The target is 4-hydroxybenzoyl-CoA thioesterase from Pseudomonadota.

Target sequence: MSKTIIHPVRVEFGDCDPAGIVYFPNFFRWYDAASRNFFHECGVPPWRDTEKTRGIIGTPVVDISSRFVRPATYGDRIEVHSSIVEWNDKTFVMQHEIKRDGELLCEGRDVRVFAIRHPDDPARIKAIPIPADIREMCS

Starting nanobody (VHH), numbered sequentially along the chain: QVQLQESGGGLVQPGGSLRLSCAASGTIDSMRTMGWYRQAPGKERELVASILPGGWLLYAESVEGRFTISRDNVKNTLYLQMNSLKPEDTAMYYCRDAQYQSWGQGTQVTVSS

Co-folded model of the target and the binder:
């Protein structure tokens, strides 16, 4: 059984276009914040700490899909419901559902990796095999 | 919506080089995940290389050391420099903007003697 973690968000003025409708890339920003909250709620140390202790710098998104059902507007109180729905050798998939008062506004799936810095090139990263201890903490 | 247009594919001998370009219709920035995917006949589309938020570069193991991804924010263009090409690199190559969920039409790369 996978965990579902809820990340509450308040839609602010700066999240919106001039018509008061959320500018759609902000949904992806919220998915990303929800992923950090997910790991925090599972007991995983902040990425700045895991970098020092084991080289893990984070879980960057390598791809994402999203389906937009209804808009969000300024002042909305929304929730990002996030779960890890798939574990592969070096990738994992998170499902996100953004809801307002139980009504689905959009849903997304992002493909992520656990990343370390590349030893030969500071601009590069490497995806590592899923850390078994982190997988256990998040399951 | 962002439109993507690939170019630079073609027929090349093993060991040769090609440079793919992907022109974007809008401004691209460092906070977007953009990359190159490829699909060989009868196979699933696979990631080749990606530029992640903050400028981090991720490569598939099969192309590491041979391919270089880069981005020109002035020209709004994503590049893939492909060196030491092998027959197994033969595929349709697609540009991807993940946040805008955009694909280009693809450009064919064929490596054959």
């Amino acid at each position: 059984m996978s965990k579902t973690i809820i990340h509450p968000v308040r839609v602010e003025f700066g999240d919106c276009d001039p018509a008061g409708i959320v500018y759609f890339p902000n949904f992806f920003r919220w998915y990303d914040a929800a992923s950090r909250n997910f790991f925090h709620e599972c007991g995983v140390p902040p990425w700045r700490d895991t970098e020092k202790t084991r080289g893990i710098i984070g879980t960057p998104v390598v791809d994402i899909s999203s389906r937009f059902v209804r808009p969000a507007t300024y002042g909305d109180r929304i929730e990002v419901h996030s779960s890890i729905v798939e574990w592969n050798d070096k990738t994992f998939v998170m499902q996100h559902e953004i809801k307002r008062d139980g009504e689905l506004l959009c849903e997304g799936r992002d493909v992520r990796v656990f990343a370390i810095r590349h030893p030969d090139d500071p601009a590069r990263i490497k995806a590592i095999p899923i850390p078994a201890d982190i997988r256990e903490m998040c399951s | 919506q962002v439109q993507l247009q690939e170019s630079g594919g073609g027929l090349v001998q093993p060991g040769g080089s090609l440079r793919l370009s992907c022109a974007a219709s809008g401004t691209i920035d460092s906070m977007r995940t953009m990359g190159w995917y490829r699909q060989a006949p009868g196979k699933e589309r696979e990631l080749v290389a990606s530029i992640l938020p903050g400028g981090w570069l991720l490569y598939a193991e099969s192309v590491e050391g041979r391919f270089t991804i880069s981005r020109d924010n002035v020209k709004n263009t994503l590049y893939l420099q492909m060196n030491s090409l092998k027959p197994e690199d033969t595929a349709m190559y697609y540009c991807r903007d993940a946040q805008y969920q955009s694909w280009g039409q693809g450009t064919q790369v064929t490596v054959s003697s």

Every structure, gain and loss described here is computed rather than measured.

## Variant 1: L52F/Y100D

Swapped into the starting design, our first baseline, L52F/Y100D is predicted to impair binding severely. In the baseline, the binder's Leu52 (CDR2) rests against target Pro60 and Ile125, and its Tyr100 (CDR3) against target Phe24. The variant cannot be placed reliably on the target, so its contacts are unknown. Phenylalanine may crowd the first site, while aspartate offers only a small, charged group to the aromatic ring at the second.

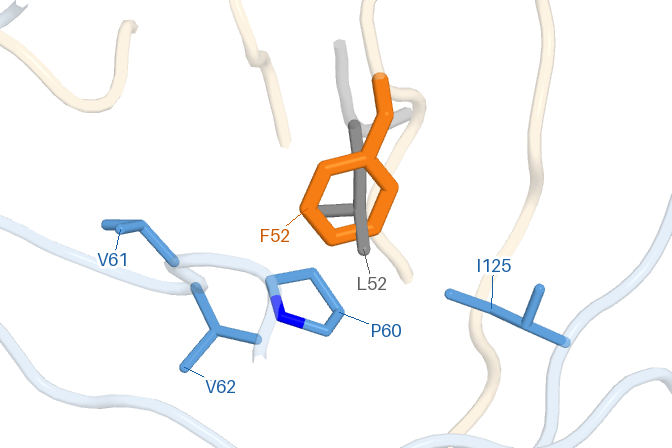
L52F beside target Pro60, Val61, Val62 and Ile125, with the old side chain in gray, the new one in orange and target residues in blue. Dashes in these pictures mark polar contacts in a single prediction; the discussion ignores those that don't recur across predictions.

## Variant 2: L52R/L58F

L52R/L58F versus the baseline: much weaker predicted binding. Both CDR2 leucines originally touch target Ile125, and no dependable arrangement emerges once they are replaced. Arginine would bring a charge into a nonpolar patch, and the rigid ring at binder position 58 may fit less well than leucine.

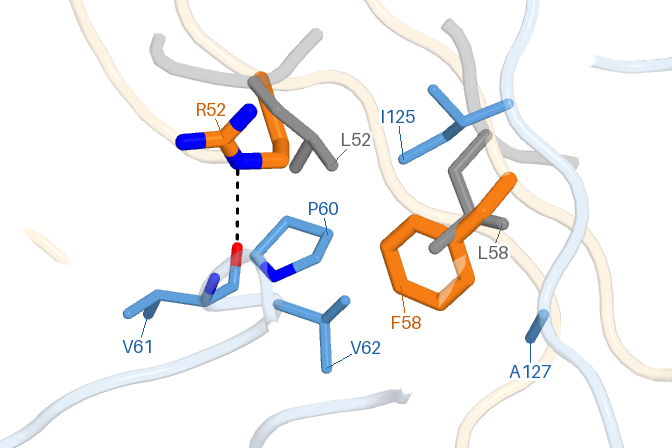
L52R/L58F with target Pro60, Val62, Ile125 and Ala127.

## Variant 3: L52I/Y59W

The computed verdict on L52I/Y59W is a large loss in affinity. Binder Tyr59, in CDR2, lies along target Arg124 in the baseline. Both mutations keep the general chemical class, yet the variant's position on the target is uncertain. Shape may be the issue, since isoleucine branches closer to the backbone than leucine and tryptophan is bulkier than tyrosine.

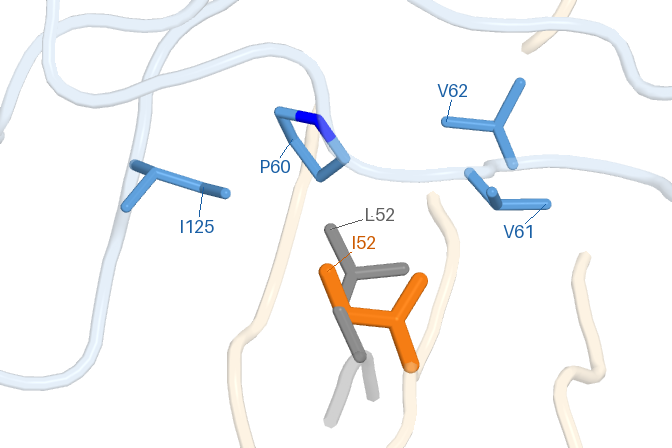
L52I near target Pro60, Val61, Val62 and Ile125.

## Variant 4: S50N/L52F

The S50N/L52F variant is expected to lose much of its affinity. Binder Ser50 in CDR2 only grazes target Val62, and there is no trustworthy model of what asparagine does there. L52F has now lost alongside two different mutations, which casts suspicion on a ring next to target Pro60 without isolating its effect.

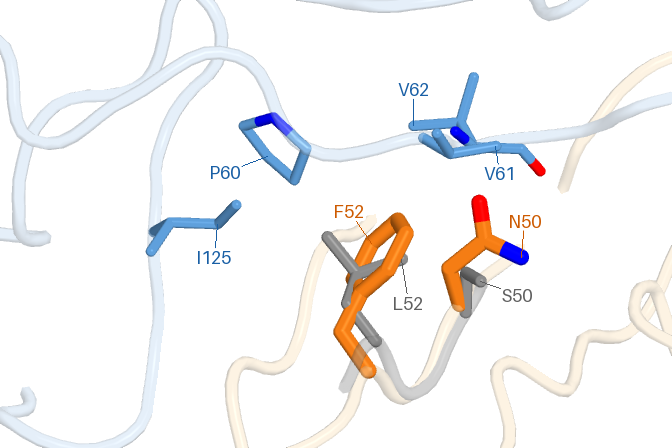
S50N/L52F laid onto the baseline's pose, with target Pro60, Val61, Val62 and Ile125.

## Variant 5: W56F/Q99P

As far as predicted binding goes, W56F/Q99P is highly detrimental. The binder's Trp56 (CDR2) spans target Arg117, Ala123 and Ile125, while its Gln99 (CDR3) leans on target Phe28. The new contacts cannot be assigned. A smaller ring may cover less surface, and proline may force an unsuitable bend in CDR3.

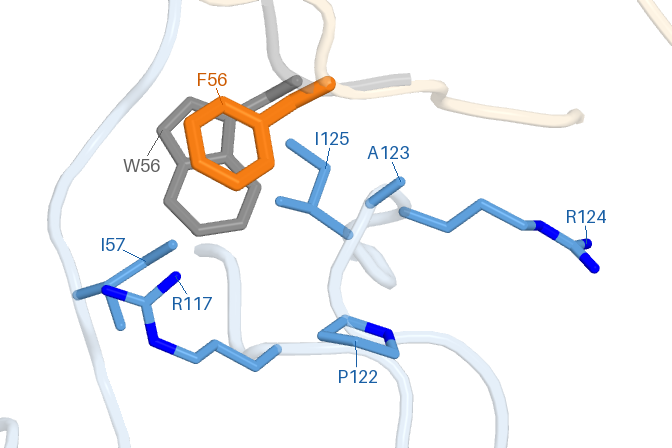
W56F among target Ile57, Arg117, Ala123 and Ile125.

## Variant 6: G55R/R96S

Introduced into the baseline, G55R/R96S sharply weakens modelled binding. Binder Arg96 in CDR3 forms a salt bridge with target Asp63 and a hydrogen bond to the backbone of target Ile64. The variant has no well-defined pose, but serine is neutral and probably too short to take over these roles. Binder Gly55 in CDR2 just brushes target Ala123, and arginine there could also strain the loop.

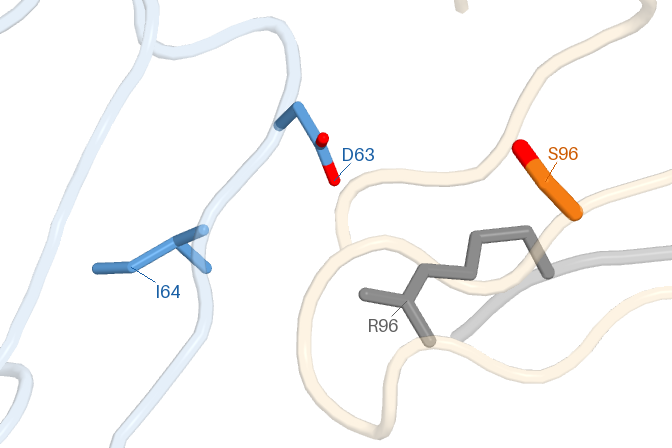
R96S opposite target Asp63 and Ile64.

## Variant 7: G55Y/Q99L

G55Y/Q99L against the baseline: far weaker, by prediction. Leucine at binder position 99 might seem a good partner for target Phe28, which the glutamine touches, but no credible complex results. One possibility is that the binder needs glycine at position 55, because it adopts backbone angles that are costly for other residues.

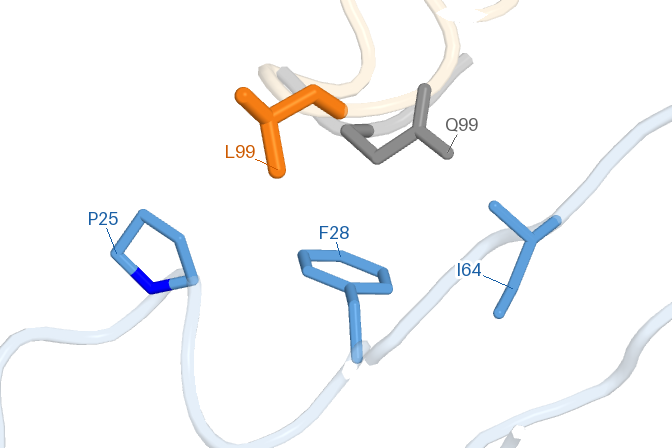
Q99L with target Pro25, Phe28 and Ile64.

## Variant 8: T33N/Q99E

For T33N/Q99E, the prediction is a gain in affinity. Binder Thr33 in CDR1 hydrogen-bonds to the backbone of target Val61 and sits against target Val62, whereas asparagine hydrogen-bonds to the backbone of both. An amide, able to donate and accept, suits exposed peptide groups.

Binder Glu99 keeps the contact with target Phe28 that glutamine makes. The visible change is thus at position 33, although the added negative charge could also contribute. Both mutations enter the baseline.

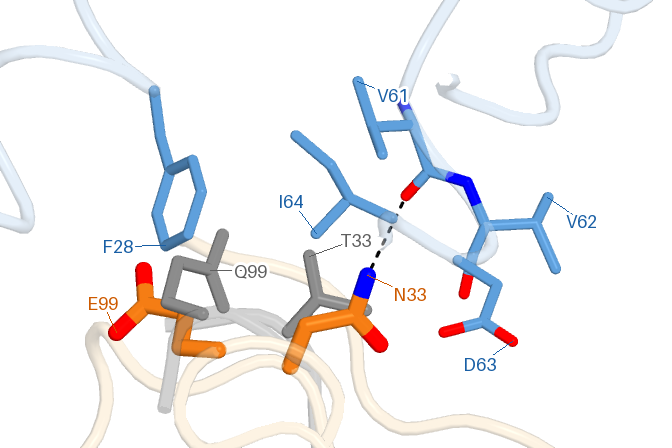
T33N/Q99E with target Phe28 and Val61 through Ile64.

## Variant 9: D29S/M34I

The D29S/M34I variant gains predicted affinity. Neither CDR1 position holds a lasting contact with the target, before or after. Elsewhere, binder Arg96 loses its hydrogen bond to target Ile64, and binder Gln101 no longer nestles against target Ser66. The contacts do not explain the gain, though an effect on the loop's own shape is possible. Both mutations are carried forward.

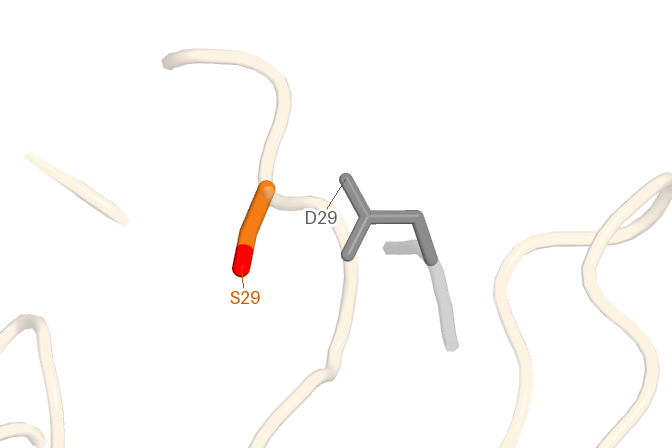
D29S, with the old binder laid onto the new pose and no target residue near enough to draw.

## Variant 10: N33I/A98R

For binding the target, N33I/A98R is computed to be very harmful. In the current baseline, binder Asn33 retains its hydrogen bond to the backbone of target Val61, and binder Ala98 (CDR3) fits against target Asp63. Isoleucine has no side-chain group for such a bond. Arginine could in principle pair with the aspartate but may lack room, and the modelled complex is too uncertain to tell.

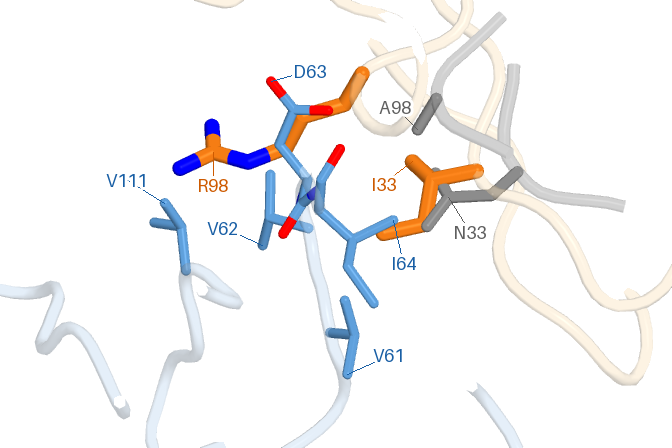
N33I/A98R laid onto the baseline's pose, near target Val61 through Ile64 and Val111.

## Variant 11: R32T/Y100F

Placed in the baseline, R32T/Y100F greatly reduces predicted binding. Binder Arg32 in CDR1 skims target Pro25, while threonine makes no persistent contact. Binder Phe100 still meets target Phe24, and binder Arg96 even regains its bond to the backbone of target Ile64. These small shifts do not account for so large a loss. The arginine or the tyrosine hydroxyl may matter in a way the contacts miss.

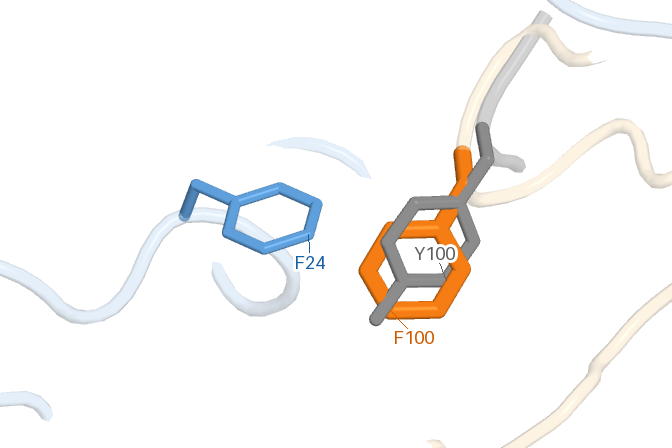
Y100F beside target Phe24.

## Variant 12: N33D/Y59N

N33D/Y59N compared with the baseline: much weaker computed binding. No reliable placement is found, so we reason from the old contacts. Aspartate resembles asparagine in shape but lacks its hydrogen-bond donor, which the backbone of target Val61 may require. Y59N also removes the binder ring that lies along target Arg124.

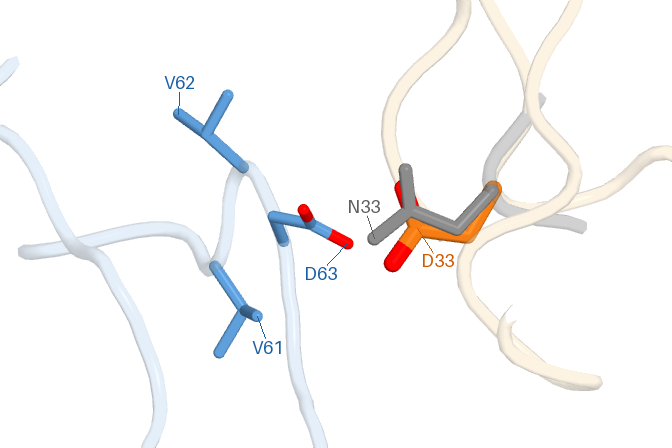
N33D laid onto the baseline's pose, with target Val61, Val62 and Asp63.

## Variant 13: L52Y/Y59T

The expected result of L52Y/Y59T is a steep drop in affinity. Binder Leu52 touches target Pro60 in this baseline, and binder Tyr59 still meets target Arg124. Where their replacements sit is unresolved. Tyrosine may be too bulky for the first site, and threonine too short to cover the arginine at the second.

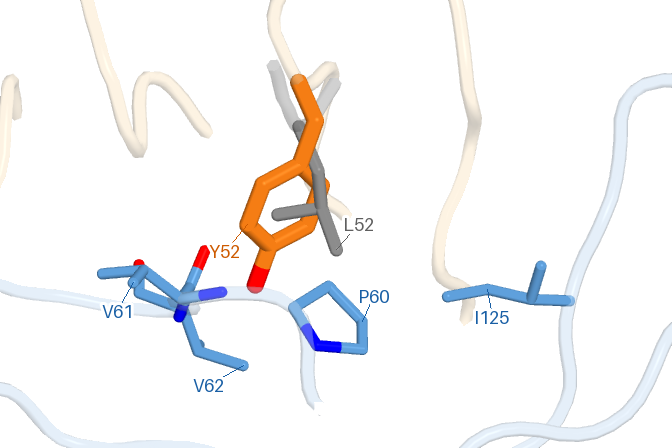
L52Y laid onto the baseline's pose, near target Pro60, Val61, Val62 and Ile125.

## Variant 14: Y100Q/Q101A

The Y100Q/Q101A variant loses a great deal of predicted affinity. Binder Gln101 in CDR3 contacts target Ser65 and hydrogen-bonds to the backbone of target Ser66. Alanine gives up that residue's reach and polar tip, while Y100Q takes away the aromatic partner of target Phe24. Either loss could explain why no convincing complex appears.

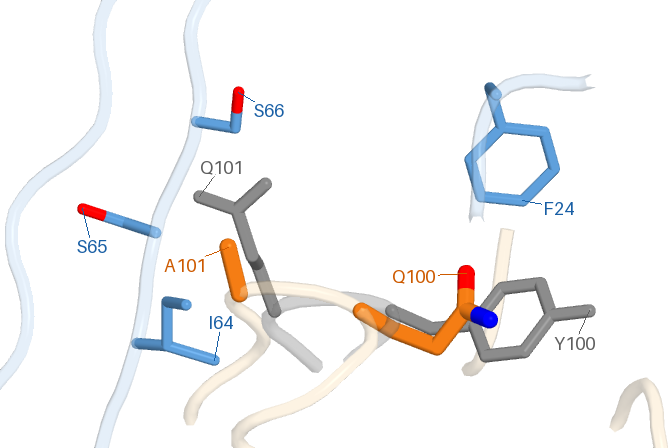
Y100Q/Q101A with target Phe24, Ile64, Ser65 and Ser66.

## Variant 15: N33W/Y100W

In terms of modelled binding, N33W/Y100W is strongly detrimental. Binder Trp33 presses against target Val61 and Ile64 but gives up the hydrogen bond to the Val61 backbone. Binder Trp100 reaches target Pro25 as well as Phe24.

The surroundings shift too. Binder Tyr37 and Arg96 gain hydrogen bonds to the target backbone at Val62 and Ile64 respectively, binder Trp56 picks up target Arg117, and binder Ala98 leaves target Asp63. Added contact evidently need not mean a better design, perhaps because the large rings fit only with strain.

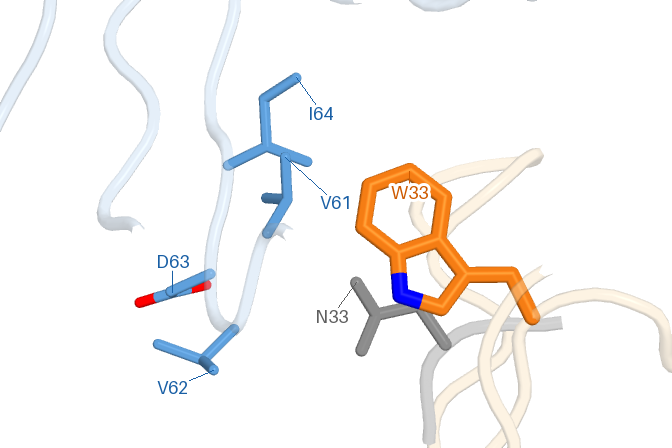
N33W against target Val61, Val62, Asp63 and Ile64.

## Variant 16: L52V/L57V

Built into the baseline, L52V/L57V is predicted to damage binding badly. Binder Leu57 in CDR2 pairs its backbone with those of target Ala123 and Ile125 and also touches target Arg124. Valine could keep backbone bonds in principle, but the variant's pose is too doubtful to check. The shorter side chains may fail to reach target Pro60 and Arg124.

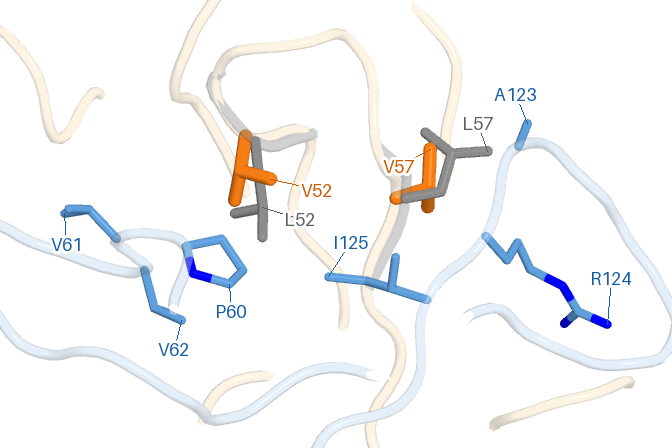
L52V/L57V laid onto the baseline's pose, with target Pro60 through Val62 and Ala123 through Ile125.

## Variant 17: S30A/P53I

S30A/P53I versus the baseline: stronger predicted binding. Binder position 30 in CDR1 has no stable target contact as either serine or alanine. Binder Pro53 in CDR2 lightly touches target Val61, and isoleucine forms no consistent contact in its place. Binder Arg96 recovers its hydrogen bond to target Ile64, but that also happens in variants 11 and 15, so it is not a sufficient explanation. The loops may simply settle more favorably. Both mutations join the baseline.

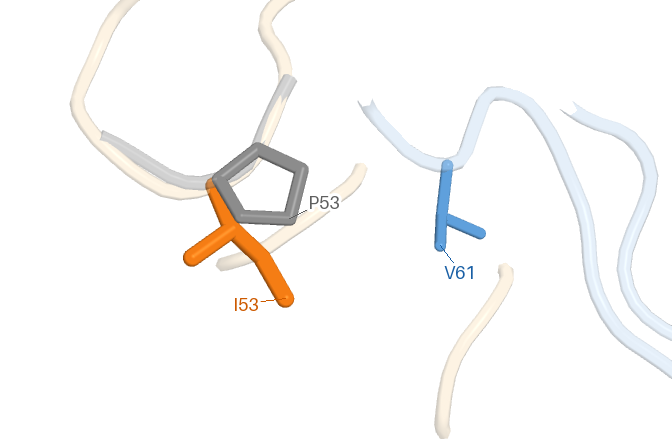
P53I near target Val61.

## Variant 18: R32A/G55S

The prediction for R32A/G55S is a large loss in affinity. Binder Ala32 drops the arginine's faint contact with target Pro25, and binder Ser55 grazes target Ala123 as glycine does. Binder Asn33 gains contact with target Val62, including a backbone hydrogen bond, and binder Glu99 reaches target Pro25. Against that, the close fit of binder Leu57 with target Ala123 is lost, as is that of binder Ala98 with target Asp63. This mixed picture gives no clear cause, but binder Arg32 or Gly55 may help shape the loops.

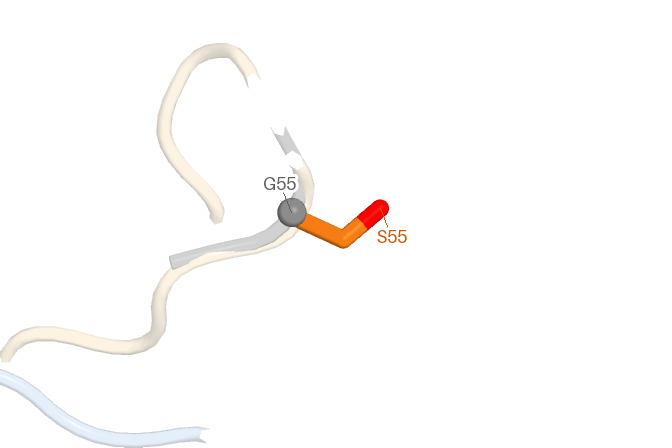
G55S, with no target residue close enough to be drawn.

## The resulting design

The best design is variant 17, which carries D29S/S30A/T33N/M34I/P53I/Q99E. It is predicted to bind far better than the starting nanobody, and its interface is modelled with confidence.

Final sequence: QVQLQESGGGLVQPGGSLRLSCAASGTISAMRNIGWYRQAPGKERELVASILIGGWLLYAESVEGRFTISRDNVKNTLYLQMNSLKPEDTAMYYCRDAEYQSWGQGTQVTVSS

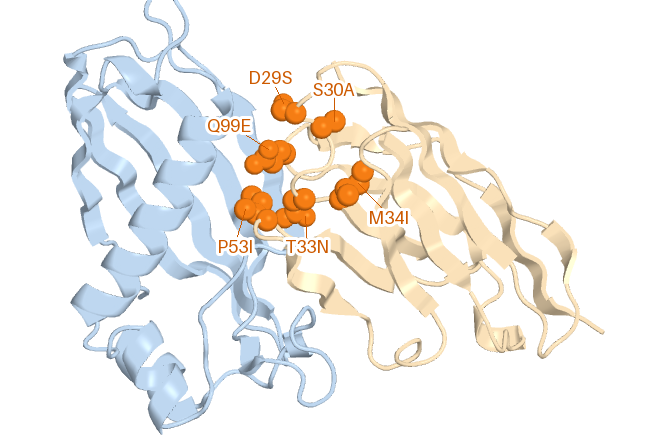
The whole final complex, with the target in pale blue, the binder in pale orange and the side chains that differ from the start as orange spheres.

## What this target wants from a binder

The predictions favor a CDR2 with nonpolar and aromatic side chains. Binder Leu52 meets target Pro60, binder Trp56 covers target Ile57, Ala123 and Ile125, and binder Leu58 also touches target Ile125. The binder's Leu57 pairs with the target backbone at Ala123 and Ile125, while its Tyr59 lies along target Arg124. Acidic framework residues complement the nearby positive charges: binder Glu61 pairs with target Lys90, and binder Glu64 pairs with target Arg124 and hydrogen-bonds to target His118.

Along target Val61 to Ser66, the models mostly favor polar partners. These are the binder's Asn33 for the target backbone at Val61, its Arg96 for target Asp63 and Ile64, and its Gln101 for target Ser65 and Ser66, with the small binder Ala98 fitting against Asp63. The target's aromatic Phe24 and Phe28 are met by binder Tyr100 and Glu99 respectively.

Predicted gains also come from paired mutations with little direct contact, at binder positions 29 and 34 and at 30 and 53. In the final model, binder Ser29 does hydrogen-bond to target Tyr23, a contact not seen when it is first introduced.

The predictions argue against replacing binder Leu52, Tyr59 or Tyr100, even with similar residues, and against hydrophobic or acidic side chains at position 33. They also suggest keeping binder Arg32 and Gly55, although both hardly touch the target. Because every variant changes two residues, these preferences are inferred from recurring patterns, and none is established for a single mutation.